# Fitting a minibinder to a HicB-like antitoxin

How do you cover a greasy patch when it is bordered by negative charge? This site offers a strand with backbone groups available for hydrogen bonding and, beside it, a helical surface where methionine, isoleucine and phenylalanine lie among glutamates and aspartate. A binder has to accommodate all of them at once.

Our target is a HicB-like antitoxin domain-containing protein from the Patescibacteria group: MNWLNSQSKIRVTELAVSLPVAFIEEGNTVIAYTPSLDLSTCGQNKTEAKKMFEEAVQIFFDDLVESDTVDEVLSGLGWKKDLKQASWVPPVVSQESIGVKVPALA

We start from this 69-residue minibinder: SPPRYYLAFARIPPPGGTRVILLSEDGSRSRIVEPDEREAVYRELRERRAADNPALARNLREFERIIRQ

Folding the sequences together gives this model.
């Protein structure tokens, strides 16, 4: 009878983390990219690229958990542990727009 | 029609190494592609890609570059 109890009580704890994501048009497609993982994917439009990106990140972390390499890989990417929050912090200082000069159209 | 496939790439510095991620639209076939199966997966995706999936076509070019490294 208690198969429901064993199922729900053993899940690995997950914490929400926000990643910076750029959506980049390329031809008729959209690339989704995060520097936090140097991870990219591509969709036929932004909605699809975002959906595929979310799935790709989930697969990426599931693999790290299954192979017990979370600490090794995230530390190597510059992520830091916040032991008080029991969380990983991505290596993001800020996001800014910087004005640049480009050649004018002829 | 069959579900569409996509690819994602995470370029992890050594010793971690690049991850190649196969994605299906509904998530049911999404997984890591191990280095020793990359060539076979690449060929299968080339043979089975739909003409109207330019996102896969774009990423197959990048996948080929990773395989040839």
């Amino acid at each position: 009878m208690n198969w429901l109890n064993s199922q729900s009580k053993i899940r690995v704890t997950e914490l929400a983390v926000s990643l910076p994501v750029a959506f980049i048009e390329e031809g008729n497609t959209v690339i989704a990219y995060t520097p936090s993982l140097d991870l990219s994917t591509c969709g036929q439009n932004k909605t699809e690229a975002k959906k595929m990106f979310e799935e790709a990140v989930q697969i990426f972390f599931d693999d790290l958990v299954e192979s017990d390499t979370v600490d090794e890989v995230l530390s190597g990417l510059g992520w830091k542990k916040d032991l008080k929050q029991a969380s990983w912090v991505p290596p993001v200082v800020s996001q800014e727009s910087i004005g640049v000069k480009v050649p004018a159209l002829a | 029609s069959p579900p569409r496939y996509y690819l994602a790439f995470a370029r992890i510095p050594p010793p971690g190494g690049t991850r190649v991620i196969l994605l299906s639209e509904d998530g049911s076939r999404s997984r890591i592609v191990e280095p020793d199966e990359r060539e076979a997966v690449y060929r299968e995706l080339r043979e089975r890609r739909a003409a109207d999936n330019p996102a896969l076509a774009r990423n197959l070019r990048e996948f080929e570059r990773i395989i040839r490294q």

Every structure and binding effect we discuss is predicted by computation, not measured.

The binder's first strand runs along target residues D38 to T41. Its second strand faces the target helix carrying M52, I59 and F60, and its second helix reaches target E26 and C42. Each trial mutates the best design so far, which we call the baseline.

## Trial 1: R19M/I32V

R19M/I32V is a predicted gain for binding. On the binder's second strand, methionine gives up arginine's salt bridge to target D63 but still lies against target F60 and D63. In the following loop, the smaller V32 keeps target D63 and lets go of I59. Elsewhere, binder P13 reaches target G76, while binder I21 leaves target A56.

Methionine may suit the edge of an aromatic patch, though we cannot divide the credit. Both mutations enter the baseline.

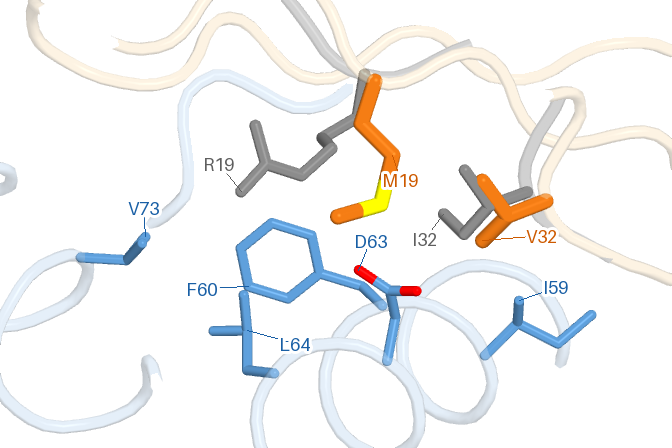
R19M/I32V, with old side chains in gray, new ones in orange, and target I59, F60, D63, L64 and V73 in blue. In every panel, a dashed line is a polar contact in that particular model; some don't hold up in repeat predictions, and the text doesn't count them.

## Trial 2: E25D/I66V

With E25D/I66V in place, predicted binding is stronger than for the baseline. The shorter acid at binder loop position 25 keeps a backbone hydrogen bond to target K51 and remains near the like charge of target E48. Position 66, on the binder's second helix, has no lasting contact before or after. Binder I21 regains target A56, but the contacts at the mutated sites leave the gain unexplained. We carry both mutations forward.

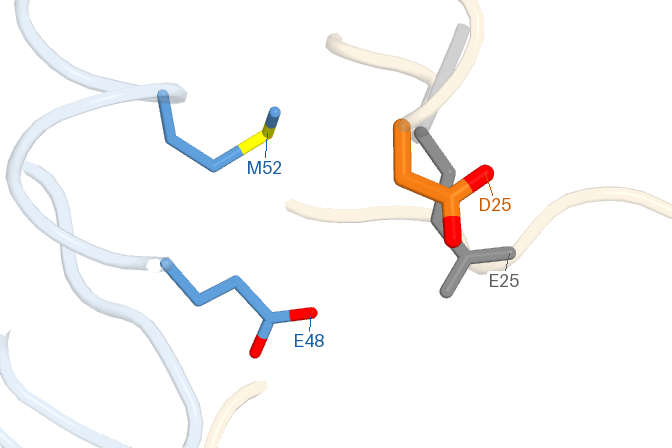
E25D beside target E48 and M52.

## Trial 3: I12W/V32D

Note that I12W/V32D is expected to weaken the complex greatly. On the binder's first strand, tryptophan keeps target F60 and V73 and adds L77, but neighboring binder R11 loses its salt bridge to target D38. Meanwhile, V32D replaces a nonpolar contact with a negative charge close to target D63. Bulk and repulsion are both plausible causes. The baseline stands.

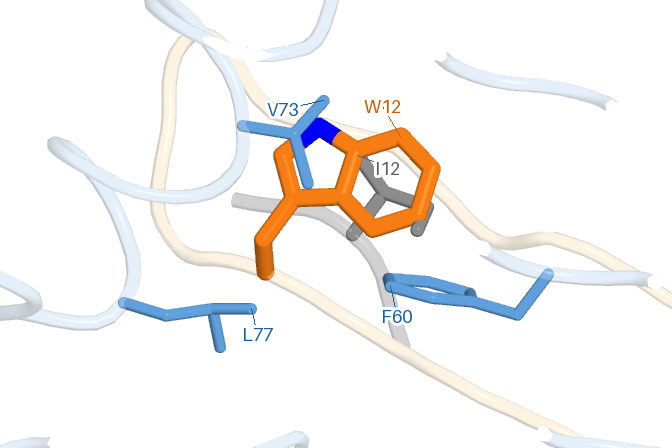
I12W with target F60, V73 and L77.

## Trial 4: P14A

The P14A variant is predicted to show weaker binding than the baseline. Neither residue in this binder loop holds a steady contact with the target, so the interface offers no explanation. Proline restricts the backbone, and alanine perhaps leaves the loop less well organized. We keep proline.

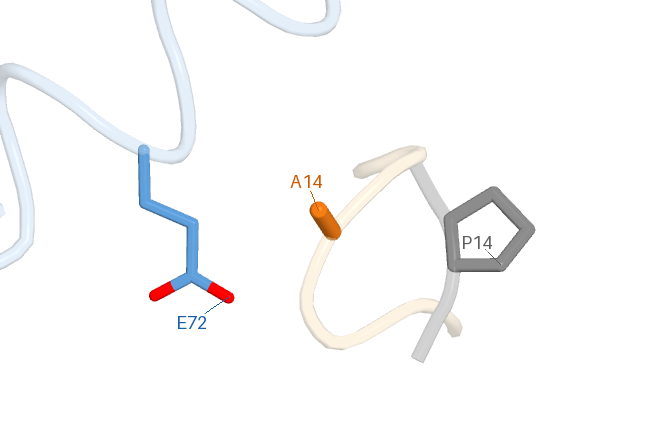
P14A shown with target E72.

## Trial 5: P15R/I21L

We assess P15R/I21L, and the modelled binder falls far short of the baseline. The new loop arginine forms a salt bridge with target D63. On the second strand, however, isoleucine spans target A56, I59 and F60, whereas leucine reaches only A56. Binder I12 also loses target F60. The added charge pair apparently cannot repay the lost hydrophobic coverage, and we take neither mutation.

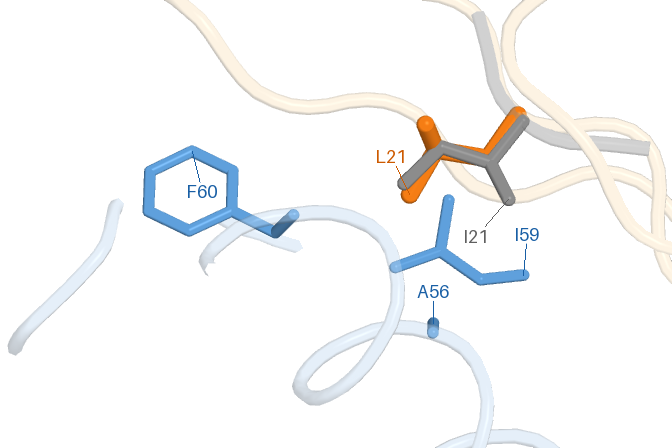
I21L with target A56, I59 and F60.

## Trial 6: F9Q/R58F

When binding is computed for F9Q/R58F, the variant binds much less strongly than the baseline. Glutamine on the first strand preserves the backbone hydrogen bond with target S40. Phenylalanine on the second helix still meets target E26 and I31, but cannot replace arginine's salt bridge to E26. That loss is a reasonable suspect, although removing the binder's ring at position 9 may also matter. Both mutations are dropped.

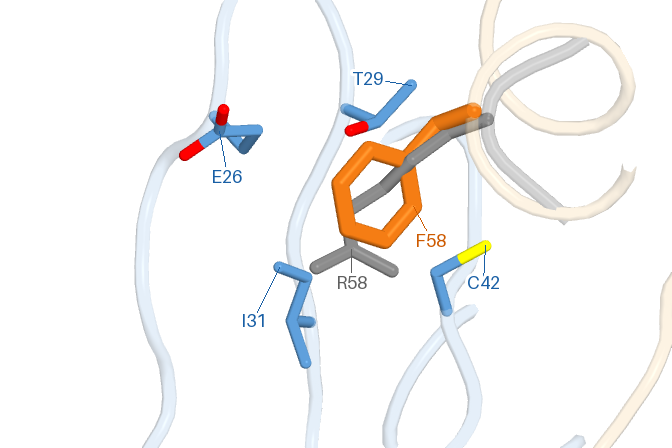
R58F among target E26, T29, I31 and C42.

## Trial 7: A8Y/F9L

A8Y/F9L is a large loss for predicted binding. In the baseline, binder A8 rests against target T41 and binder F9 pairs with the backbone of target S40. The variant cannot be placed reliably on the target, so we have no new contacts to read. Tyrosine might crowd the paired strands, but that is conjecture. The baseline is unchanged.

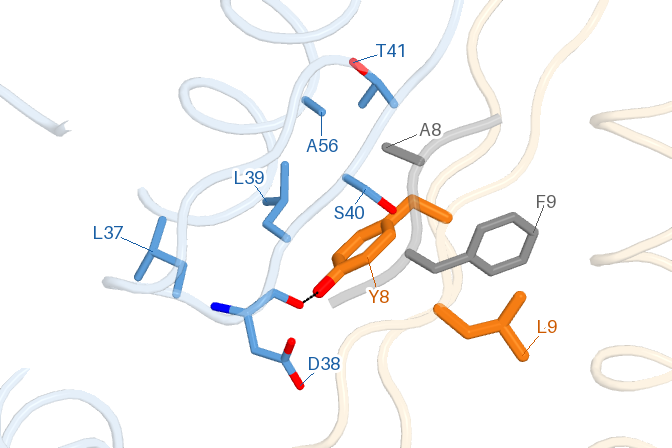
A8Y/F9L with target L37 through T41, and A56.

## Trial 8: P13L/R58Y

With P13L/R58Y in place, computed binding is far weaker than for the baseline. In the binder loop, proline touches target G76 and L77, while leucine shifts to E72, V73 and G76. Tyrosine at binder position 58, like phenylalanine earlier, stays against target E26 and I31 without the salt bridge. This again suggests that the charge matters, but again a second mutation clouds the reading. We keep neither.

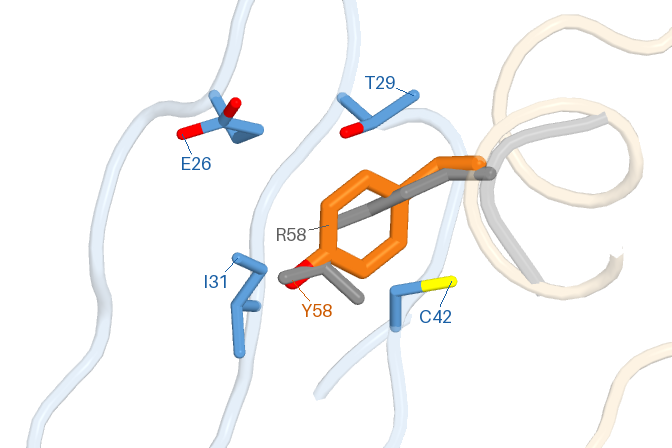
R58Y among target E26, T29, I31 and C42.

## Trial 9: N59Q

Note that N59Q is expected to strengthen the complex. Asparagine on the binder's second helix only grazes target C42. Glutamine carries the same amide one methylene farther out and settles against that cysteine, as binder Y6 now does too. Some contacts lapse: binder A8 with target T41, binder A55 with target G43, and binder R58 with target I31. Better coverage of the cysteine plausibly outweighs them, and N59Q joins the baseline.

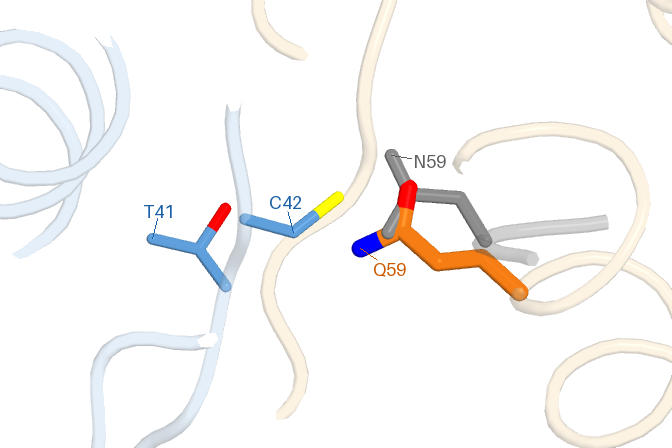
N59Q beside target T41 and C42.

## Trial 10: R4F

The R4F variant is expected to show weaker binding than the baseline. Arginine, in the binder's opening loop, lies against target Q44, which phenylalanine hardly reaches. Binder R58 recovers target I31, but that is not enough. A flexible polar side chain probably suits the target's glutamine better than a rigid ring does. Arginine stays.

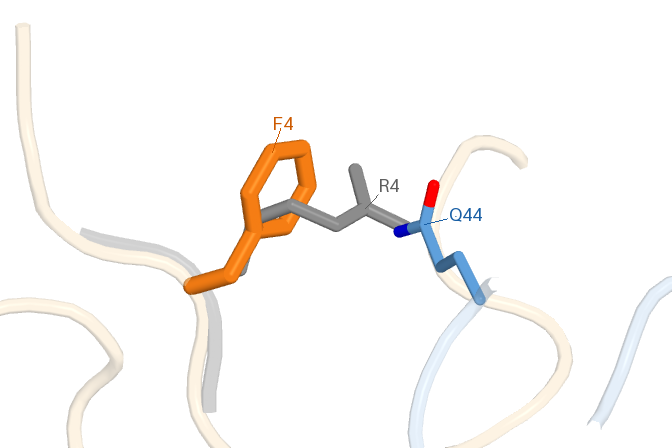
R4F with target Q44.

## Trial 11: A10M

We assess A10M, and the binder is predicted to underperform the baseline. Alanine on the first strand sits against target L39 and F60. Methionine keeps both and extends to target L37, so added contact is no guarantee of improvement. The space may simply fit a methyl group better than a long chain. We retain alanine.

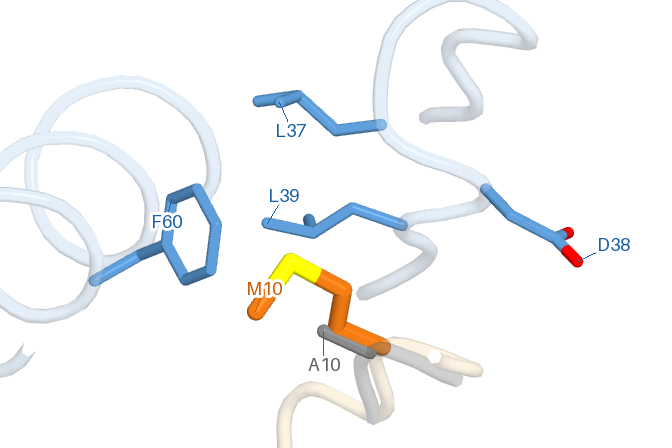
A10M with target L37, D38, L39 and F60.

## Trial 12: Y6I/L7Y

For Y6I/L7Y, the calculation gives a variant that binds much less strongly than the baseline. Binder Y6, on the first strand, covers target C42, G43, E48 and M52 and hydrogen-bonds to E48. Isoleucine loses that bond and the glycine contact. Next door, binder Y7 preserves the backbone hydrogen bond to target T41.

Binder R4 gains a salt bridge to target E48 without rescuing the design. Losing the tyrosine at position 6 is a likely cost, though not an isolated one, and we discard the pair.

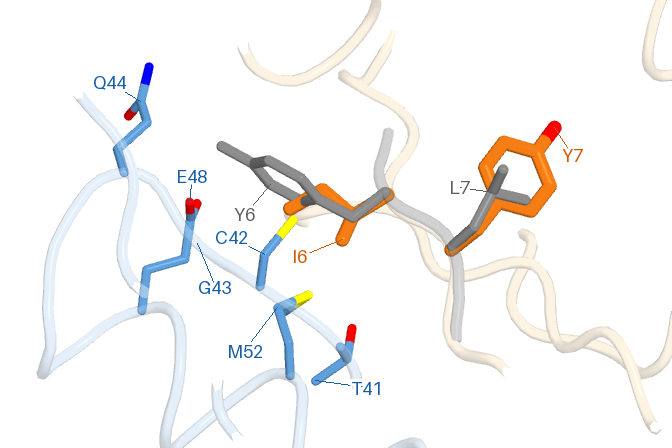
Y6I/L7Y with target T41 through Q44, E48 and M52.

## Trial 13: Y6R/G27V

Y6R/G27V is a large predicted loss for binding. Arginine forms a salt bridge with target E48 and keeps M52, but leaves target C42 and G43. In the loop after the second strand, glycine brushes target E55, while valine finds no steady partner. Binder R4 also loses target Q44, and binder D25 its backbone hydrogen bond to target K51. The missing ring or a distorted loop could be responsible. Neither mutation is kept.

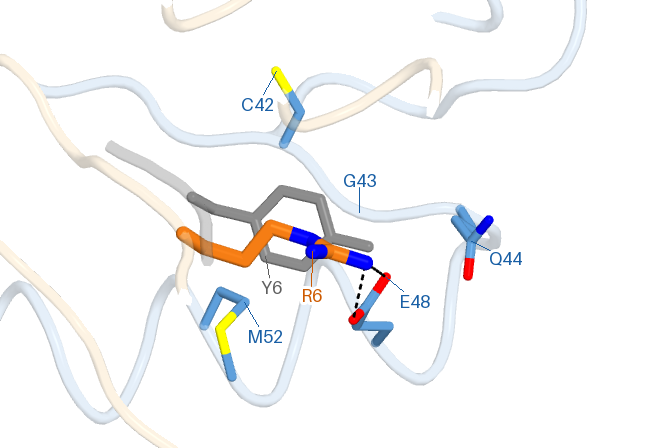
Y6R with target C42, G43, Q44, E48 and M52.

## Trial 14: R4K/G27D

With R4K/G27D in place, modelled binding is weaker than for the baseline. Lysine maintains contact with target Q44 and adds a hydrogen bond to it. Aspartate, however, puts a negative charge near target E55 and removes glycine's backbone freedom. That looks the likelier cost, although the pair cannot settle it. We stay with the baseline.

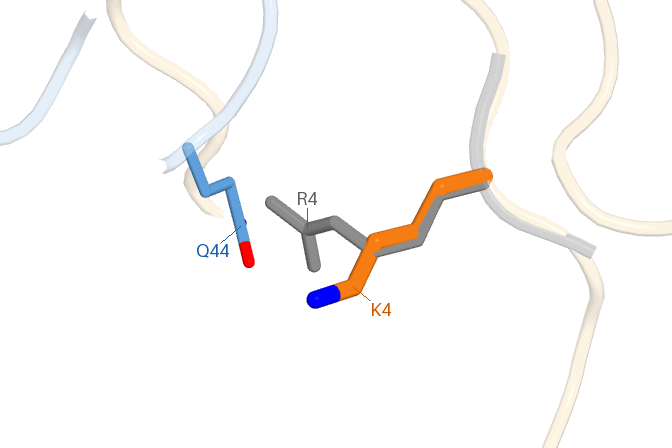
R4K with target Q44.

## Trial 15: L23F

Note that L23F is expected to weaken the complex severely. Leucine on the binder's second strand nestles against M52, E55 and A56 of the target helix. With phenylalanine, no trustworthy arrangement of the complex emerges. Both side chains are hydrophobic, so we can infer a problem of size or shape. Leucine remains.

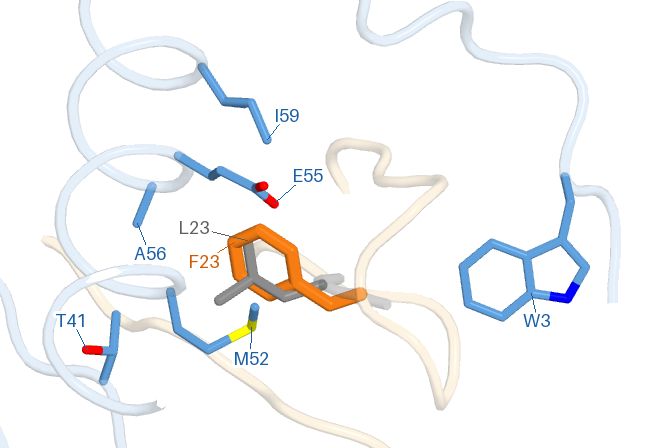
L23F with target W3, T41, M52, E55, A56 and I59.

## Trial 16: F9W

The F9W variant is predicted to bind more weakly than the baseline. The backbone hydrogen bond with target S40 survives, and binder A8 even regains target T41, so the contacts do not explain the decline. Phenylalanine may help support the binder's own fold, which would also fit the paired trials with glutamine and leucine here. We keep it.

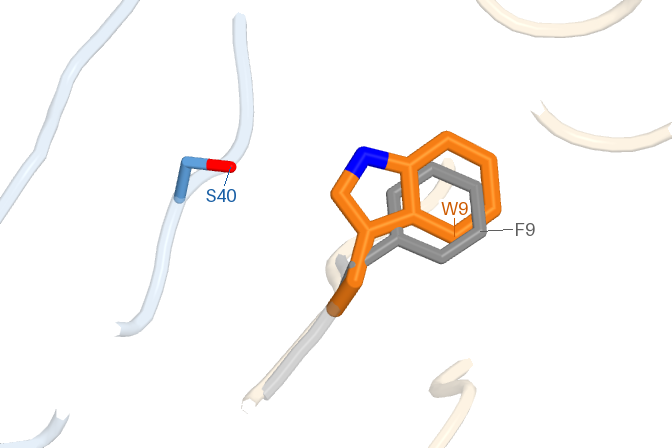
F9W beside target S40.

## Trial 17: P13F

We assess P13F, and in the prediction the binder greatly underperforms the baseline. Proline fits against target G76 and L77, whereas the larger phenylalanine merely skims target D38 and G76. Leucine at this position also loses target L77, suggesting that proline's compact ring holds the loop where it can reach. Proline stays.

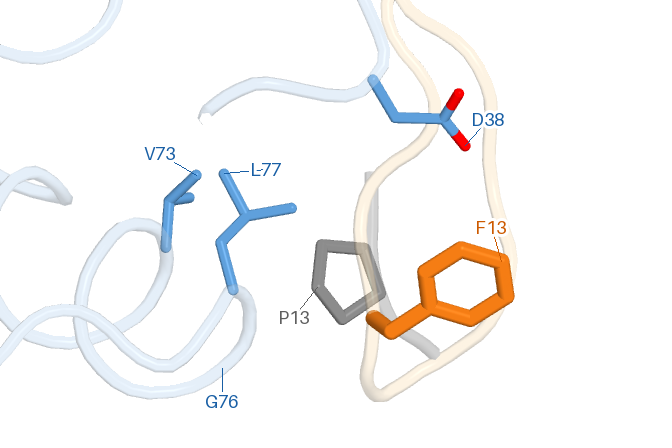
P13F with target D38, V73, G76 and L77.

## Trial 18: R4Y/I12V

When binding is computed for R4Y/I12V, the variant binds far less strongly than the baseline. Tyrosine, like phenylalanine at binder position 4, scarcely meets target Q44. Valine, a carbon smaller than isoleucine, keeps target V73 but loses F60, and binder I21 slips off target A56. Both mutations plausibly thin the interface, and neither is carried forward.

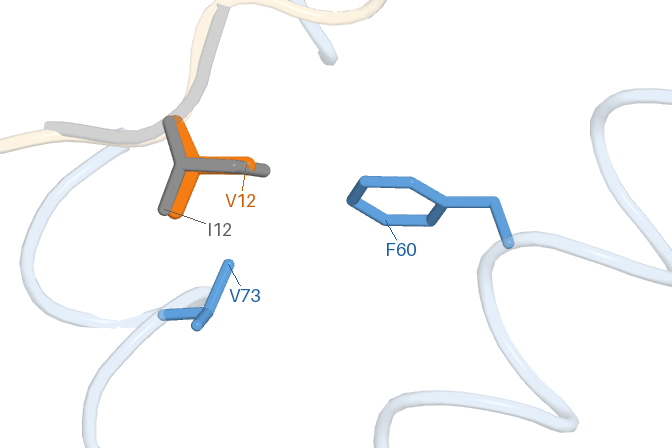
I12V with target F60 and V73.

## What this target wants

The best design overall carries R19M/E25D/I32V/N59Q/I66V and is predicted to bind far better than the starting design.

Here is its sequence: SPPRYYLAFARIPPPGGTMVILLSDDGSRSRVVEPDEREAVYRELRERRAADNPALARQLREFERVIRQ

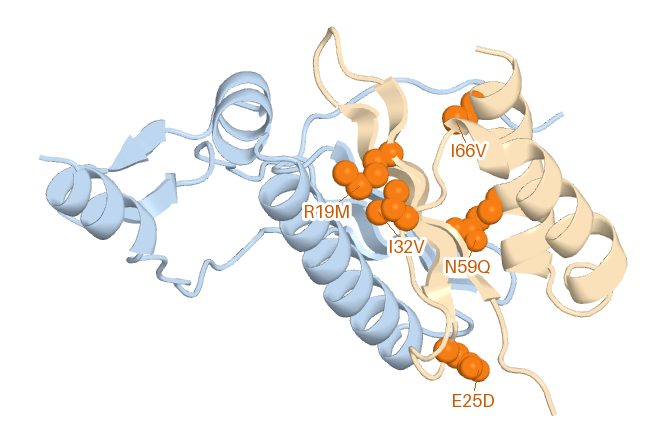
The whole final complex, with the target in pale blue, the binder in pale orange, and side chains that differ from the start as orange spheres.

The predictions favor a binder strand hydrogen-bonded through L7, F9 and R11 to target T41, S40 and D38. Around it, they favor closely sized hydrophobic side chains: binder A10, I12, M19 and I21 around target F60, and binder L23 against target M52 and A56. Extra bulk at binder positions 9, 10 and 23 is disfavored, as is replacing the loop prolines at 13 and 14.

At the rim, they favor glutamine at binder position 59 against target C42, and arginine over an aromatic ring at position 4 beside target Q44. Paired mutations give more tentative support to binder Y6, with its ring and hydrogen bond to target E48, and to binder R58, with its salt bridge to target E26. With the same caution, avoid new acids at binder positions 27 and 32, near target E55 and D63, and mutations that pull binder positions 12 or 21 away from target F60.